The target is a putative pre-16S rRNA nuclease from the Microgenomates group, or possibly one domain of it.

Target sequence: MPVTLAFDIGLAHTGVAISYENKIAEGLTTIHTQNLDLLQQEIIDLVKRYQPDILVFGIPQKGPLPQHVGLLKNKLEATLSLPIILVNEDLSTRLATRAMIDANKGPRYRRLNNHQVAAASILQFYLDNLIE

Starting minibinder: QSEDQREQLEIIFEYLGEEAPGSPVIQKILNNDFSLEALSEALGDLTEYGSTLMDIEALDPEDEDDKEEIKELKAELKELEDKLEEWVASQ

This is the structural model for those sequences.
Amino acid sequence: MPVTLAFDIGLAHTGVAISYENKIAEGLTTIHTQNLDLLQQEIIDLVKRYQPDILVFGIPQKGPLPQHVGLLKNKLEATLSLPIILVNEDLSTRLATRAMIDANKGPRYRRLNNHQVAAASILQFYLDNLIE
Amino acid sequence: QSEDQREQLEIIFEYLGEEAPGSPVIQKILNNDFSLEALSEALGDLTEYGSTLMDIEALDPEDEDDKEEIKELKAELKELEDKLEEWVASQ
């Protein structure tokens, strides 16, 4: 039964989402740290807790985040033997996820959990493009 | 360890150089010759400044709920600028 964790990696906040059995992605938690070693450890702890089969990282289009994501990916590959898939999410998926969350939980929820919502959008894009 | 801090500083410096051209204190820090040891004291506030800019960029300035959040995030930027001015003055 596949379990997938997805991450919206920021400079100080990393959103986390989860999917079971390739079903609809849901926000899980947000990691608040600027320290890459602590972020690595938090991700390892989530892997131990949820036993995912695959990790999904969103790739930012510009700015310093591609390099930041790369540093984290390298650290995790030294420790974990899980696939880490990099996903370049398009705008239409992000807007659809935002609309679904607003309809179900309201725009205040999205504001308070914006990083988790971004991670769920990344994960939903990955799931929607699976070919099985 | 100090190699990781240097890489993080390089990442944040590149980002702030592109995204905070109108902040006098940020530009002062980017263009000064502070030591790595000194900059490590400011790294947390610089990183939070960059993270706050990213949060603002992700919001829709035409959405009424987002407008209020942008105002709050801009106030956080100002508070960070004040903290960084104090740090610069202490050097």
């Amino acid at each position: 039964m596949p379990v997938t964790l997805a991450f919206d990696i920021g400079l100080a906040h990393t959103g986390v989402a989860i999917s079971y059995e390739n079903k609809i992605a849901e926000g899980l938690t947000t990691i608040h740290t600027q320290n890459l070693d602590l972020l690595q450890q938090e991700i390892i702890d989530l892997v131990k807790r949820y036993q995912p089969d695959i990790l999904v990282f969103g790739i930012p289009q510009k700015g310093p985040l591609p390099q930041h994501v790369g540093l984290l990916k390298n650290k995790l590959e030294a420790t974990l033997s899980l696939p880490i898939i990099l996903v370049n999410e398009d705008l239409s998926t992000r807007l659809a996820t935002r609309a679904m969350i607003d309809a179900n939980k309201g725009p205040r929820y999205r504001r308070l959990n914006n990083h988790q919502v971004a991670a769920a959008s990344i994960l939903q894009f990955y799931l929607d493009n699976l070919i099985e | 360890q100090s190699e990781d801090q240097r890489e993080q500083l390089e990442i944040i410096f590149e980002y702030l150089g592109e995204e905070a051209p109108g902040s006098p204190v940020i530009q002062k820090i980017l263009n000064n010759d502070f030591s790595l040891e000194a900059l490590s004291e400011a790294l947390g506030d610089l990183t939070e400044y960059g993270s706050t800019l990213m949060d603002i960029e992700a919001l829709d300035p035409e959405d009424e709920d987002d407008k209020e959040e942008i105002k709050e995030l801009k106030a956080e930027l100002k508070e960070l600028e004040d903290k960084l001015e104090e740090w610069v003055a202490s050097q």

Every structure and effect described here comes from computational prediction, with nothing measured at the bench.

What does E69N do in the binder's fourth helix, where E69 rests against the target's R111? The mutation is predicted to weaken binding, and the starting sequence remains the working design. The variant cannot be placed on the target with confidence, so its contacts are unknown. Asparagine may simply be too short to reach the arginine.

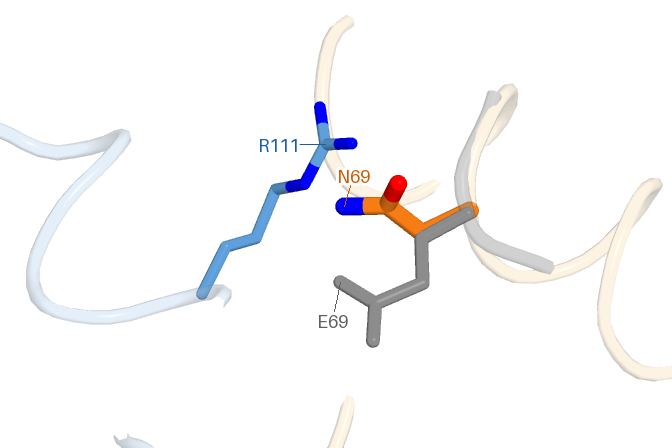
E69N near the target's R111, overlaid on the earlier design's pose, with the old side chain in gray, the new one in orange and target residues in blue. Only one of the repeated predictions is pictured each time, with dashes for its possible hydrogen bonds; the description keeps to bonds found in a majority of the models.

How about D55S in the third helix, where the aspartate only grazes the target's N114 and H115? Predicted binding diminishes, so D55 stays. Again the model finds no reliable placement, and such faint original contacts do little to explain the loss.

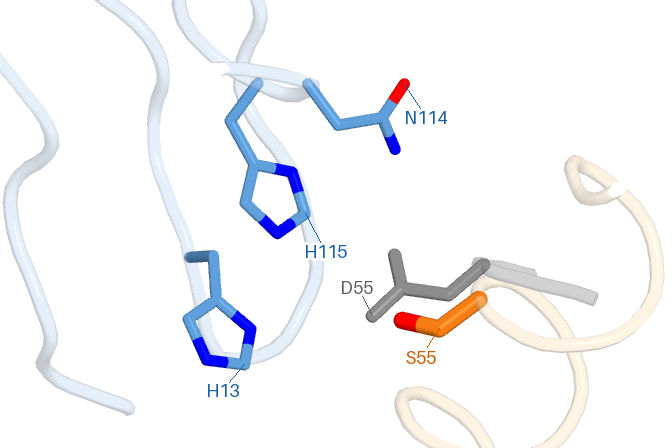
D55S with the target's H13, N114 and H115.

Does D4E make a difference in the first helix? The binder's D4 forms a salt bridge with the target's K75 but also lies near the like-charged D37. The mutation is predicted to leave binding about the same and is not kept. Glutamate gives up the bridge, hydrogen bonds to the backbone of L36 and remains near D37, so one polar contact seems to replace another.

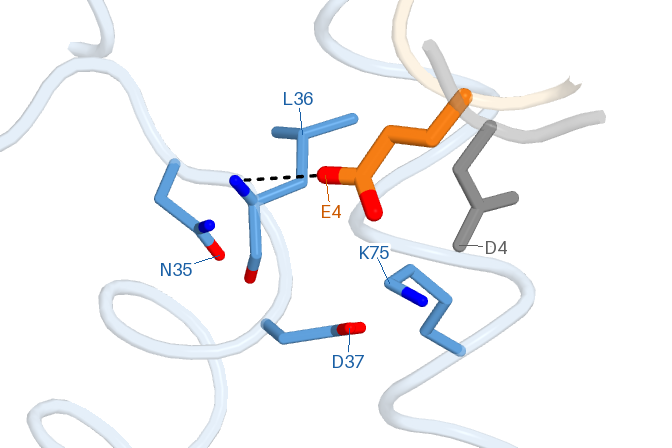
D4E with the target's N35, L36, D37 and K75.

What happens with D65E, at a fourth-helix position that brushes the target's P107 and R111? It is predicted to weaken binding and is dropped. The variant's position on the target is too uncertain to read. Since the charge is unchanged, side-chain length or shape may matter here, though the contacts cannot show how.

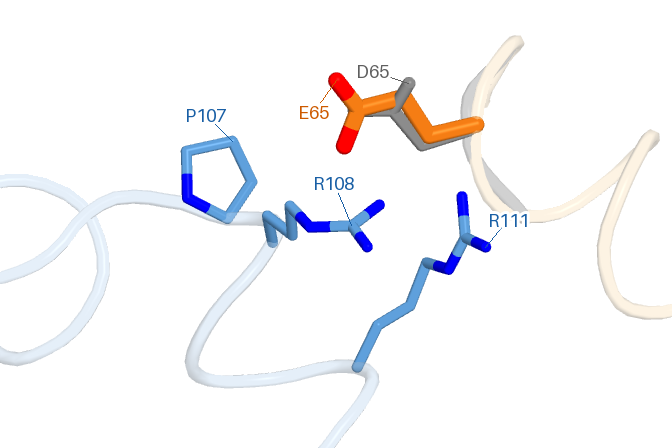
D65E overlaid on the earlier design's pose, with the target's P107, R108 and R111.

What comes of T47S, which removes a methyl group from a third-helix residue lying against the target's L11 and Q34? It is predicted to strengthen binding and enters the working design. Serine keeps both neighbors. Elsewhere, the binder's Q8 gains contact with L36, E48 with H13 and M54 with P64, while G44 loses a backbone hydrogen bond to Q34. The smaller side chain may let the helices settle more snugly around the L11 loop.

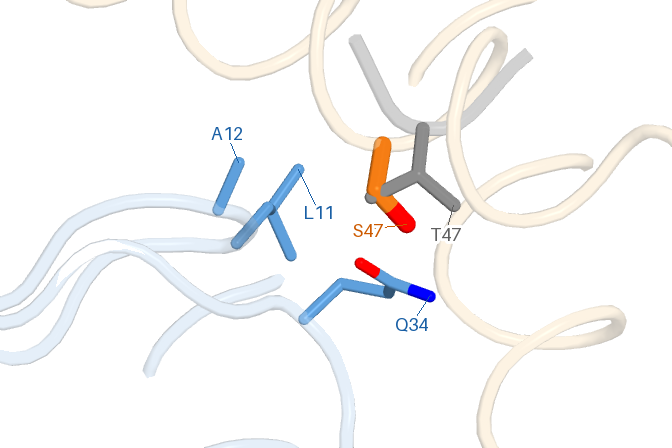
T47S with the target's L11, A12 and Q34.

How does E48Y fare next door, where E48 leans on the target's strand residue H13 and hydrogen bonds to it? The prediction is diminished binding, and E48 is retained. Tyrosine contacts A12 instead, and the binder shifts. Its S47 leaves L11, and its D65 and D66 lose salt bridges to R111 and R98. The ring probably cannot reproduce glutamate's pairing with the histidine.

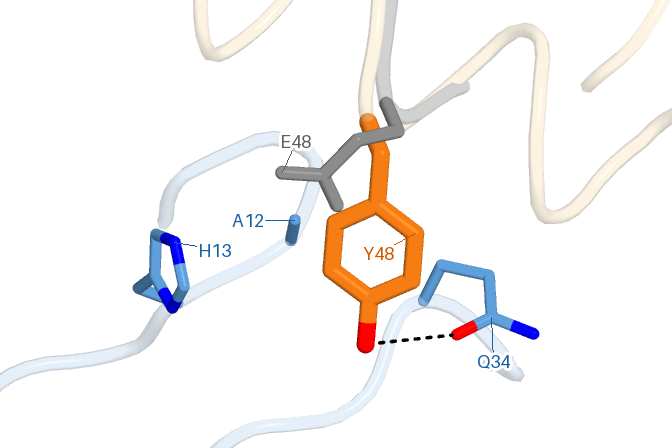
E48Y with the target's A12, H13 and Q34.

What about E7I, where the first helix sets a glutamate against the target's L71? This mutation is predicted to boost binding and is carried forward. Isoleucine touches the same leucine, while the binder's D65 trades its R111 salt bridge for contact with P107. A hydrocarbon side chain likely suits this greasy spot better than a charged group that prefers water.

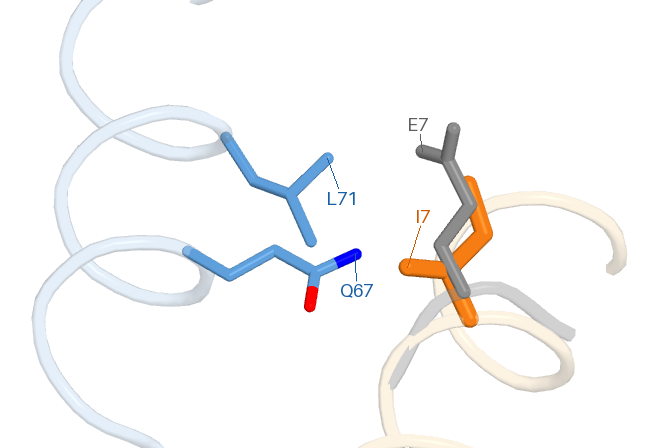
E7I with the target's Q67 and L71.

Does I12M matter, given that the binder's I12 sits against the target's L11? Binding is predicted to weaken, so isoleucine stays. Methionine still reaches L11, but the binder's S47 no longer does. Both side chains are hydrophobic, which suggests that isoleucine's compact, branched shape is what helps seat the leucine.

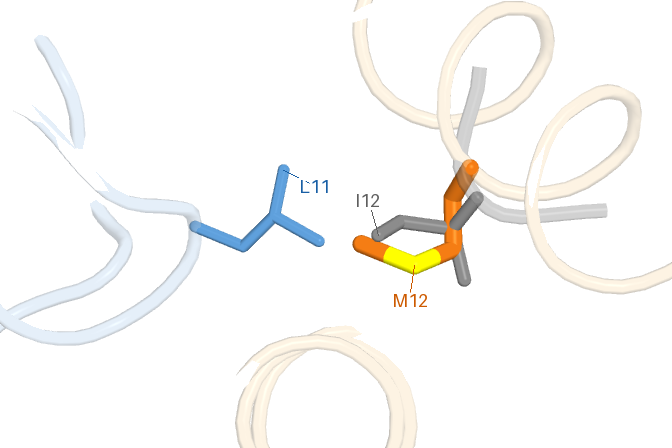
I12M with the target's L11.

What does S51D do in the third helix, where serine only skims the target's L11, A12, H13 and H115? It is predicted to strengthen binding and joins the working design. Aspartate nestles against G10, L11 and A12 and hydrogen bonds to the backbone of L11, A12 and H13. Its carboxylate probably accepts these bonds from the loop's exposed NH groups. Among other adjustments, the binder's S47 moves from Q34 to A12, Q1 gains a backbone hydrogen bond to D37, and D66 loses a salt bridge to R110.

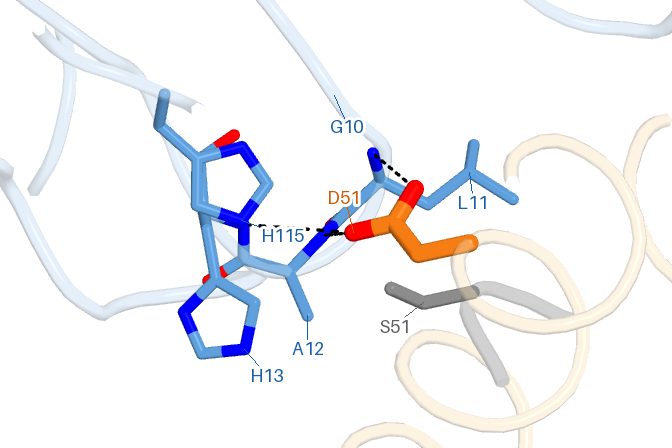
S51D with the target's G10, L11, A12, H13 and H115.

How does the first helix respond to Q8M? The binder's Q8 hydrogen bonds to the backbone of the target's Q34 and lies against L36. The mutation is predicted to weaken binding sharply and is discarded. Methionine contacts H68 instead, while the binder's I7 loses L71 and Q1 loses its bond to D37. The glutamine's amide appears to hold this end of the helix in place, which methionine cannot do in the same way.

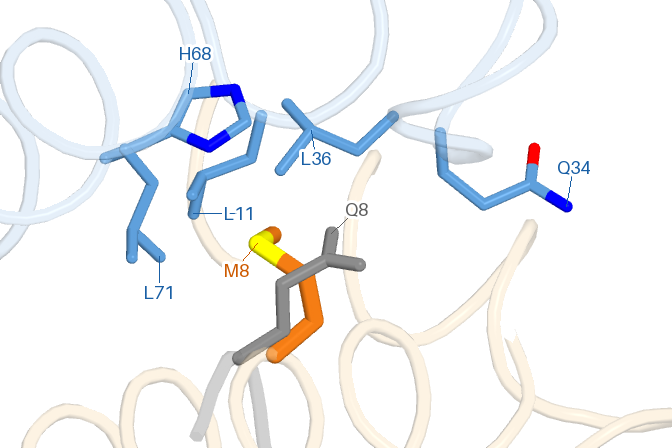
Q8M with the target's L11, Q34, L36, H68 and L71.

What happens with E69F, now that the binder's E69 forms a salt bridge with the target's R110? Predicted binding is essentially unchanged, and E69 remains. The ring lies against P107 and R111, while the binder's D63 and D66 lose salt bridges and D65 loses contact with I101. New packing may offset those losses. Alongside E69N, tested on an earlier design, this hints that reach matters more here than charge.

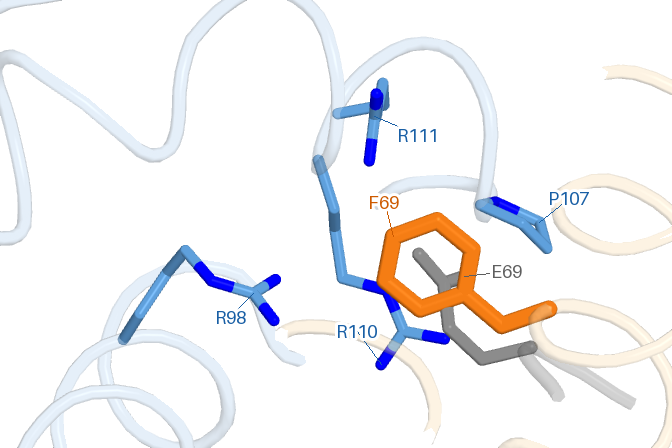
E69F with the target's R98, P107, R110 and R111.

What is the effect of D51A, at the aspartate that hydrogen bonds to the target's backbone from L11 to H13? It is predicted to diminish binding greatly, so D51 stays. Alanine makes only glancing contact with L11 and A12, and the binder's S47 returns from A12 to Q34. With both serine and alanine faring worse, the carboxylate's hold on this loop looks central to the interface.

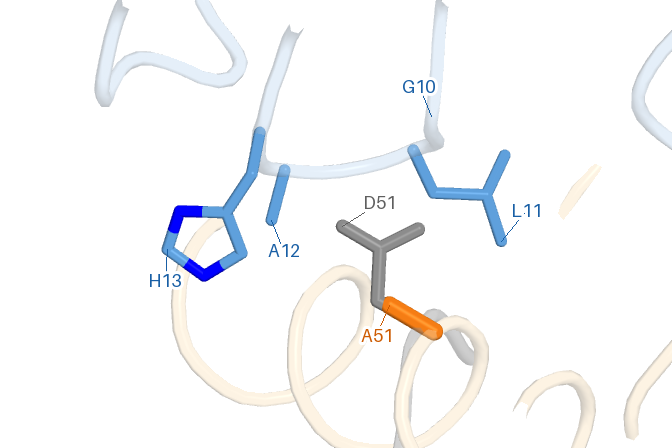
D51A with the target's G10, L11, A12 and H13.

Does A58V change things further along the third helix, where alanine scarcely reaches the target's R94? Binding is predicted to hold about level, and the mutation is not adopted. Valine meets T93, and the binder's L59 and E69 pick up R94 and T97, while Q1 loses its bond to D37. These added contacts may be too peripheral to count for much.

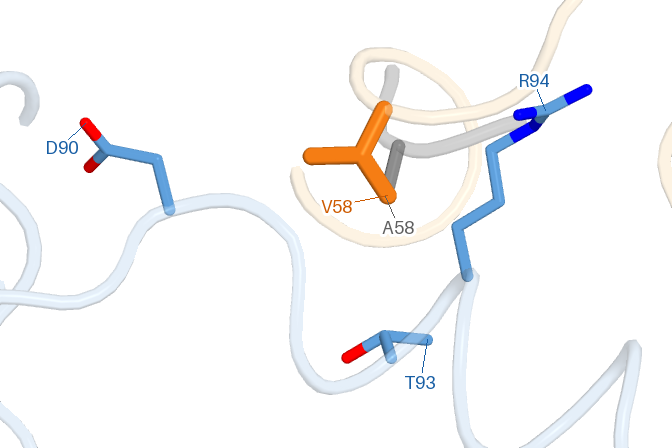
A58V with the target's D90, T93 and R94.

What about Q1S at the binder's N-terminus, whose backbone hydrogen bonds to the target's D37? It is predicted to boost binding and becomes part of the working design. Serine keeps that bond. Meanwhile the binder's D51 loses its bond to the H13 backbone, D63 its salt bridge with R98, and D65 its contact with I101. The contacts do not explain the gain.

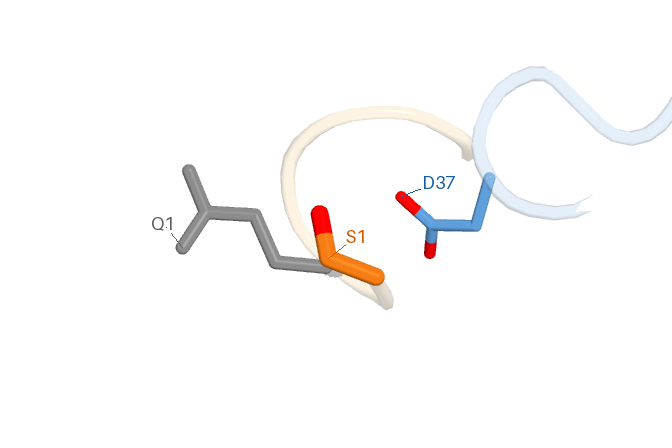
Q1S with the target's D37.

How does M54I fare in the third helix, where methionine fits against the target's L11, P64 and L65? The predicted effect on binding is negligible, and M54 stays. Isoleucine touches the same residues, so this hydrophobic patch seems to accept either shape.

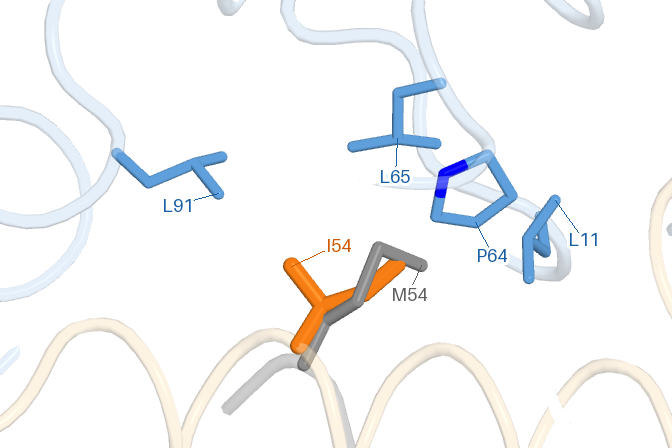
M54I with the target's L11, P64, L65 and L91.

What does Q8M do with S1 now in place, and with Q8 still touching the target's L36 and bonded to the Q34 backbone? Once more it is predicted to weaken binding severely, and Q8 is kept. Methionine again turns to H68. This time the binder's D51 gains contact with A12 and a bond to the H13 backbone, apparently too little to make up for losing the glutamine's interactions.

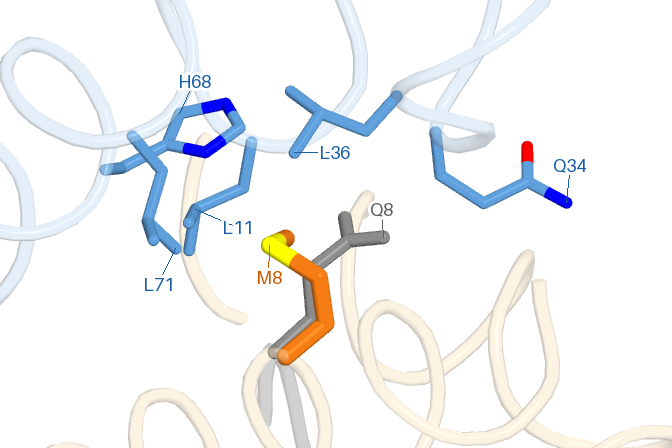
Q8M in the S1 design, with the target's L11, Q34, L36, H68 and L71.

The best design overall carries Q1S, E7I, T47S and S51D. It is predicted to bind far more strongly than the starting design, with a confidently modelled interface.

Final sequence: SSEDQRIQLEIIFEYLGEEAPGSPVIQKILNNDFSLEALSEALGDLSEYGDTLMDIEALDPEDEDDKEEIKELKAELKELEDKLEEWVASQ

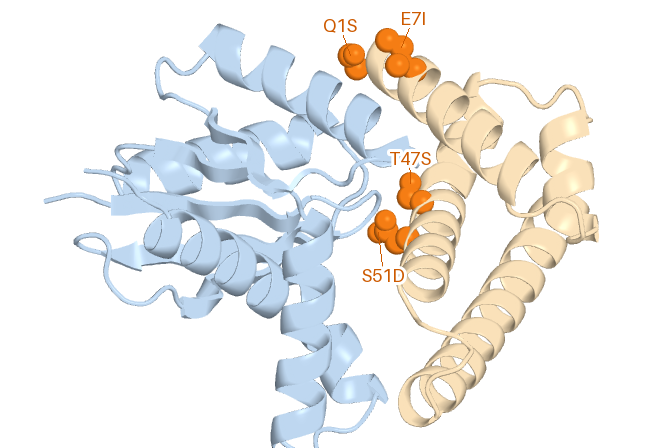
The final complex, with the target in pale blue, the binder in pale orange and side chains that differ from the start as orange spheres.

For this target, the predictions favor a binder that pairs polar side chains with exposed backbone. Aspartate at binder position 51 grips the L11 and A12 backbone, and glutamine at 8 bonds to the Q34 backbone. Replacing them with alanine and methionine, respectively, brings the largest predicted losses. Nearby, a small serine is favored at 47, and glutamate at 48 to pair with the target's H13.

Hydrophobic side chains are favored around those anchors: isoleucine at 7 against the target's L71, isoleucine at 12 against L11, and methionine or isoleucine at 54 against L11, P64 and L65. The binder's I11 and Y15 also cover P64, though neither was varied. At the edges, the binder's D4 pairs with K75, and its E69, E72 and E76 with R110 and R111. Serine is preferred at position 1, for reasons the contacts leave unclear.

The predictions also argue against tyrosine at 48, methionine at 12, serine at 55, glutamate at 65 and asparagine at 69. Added hydrophobic bulk at 58 or 69 brings no predicted gain, so the modelled binding seems to depend most on a close fit around the target's L11 and Q34 loops.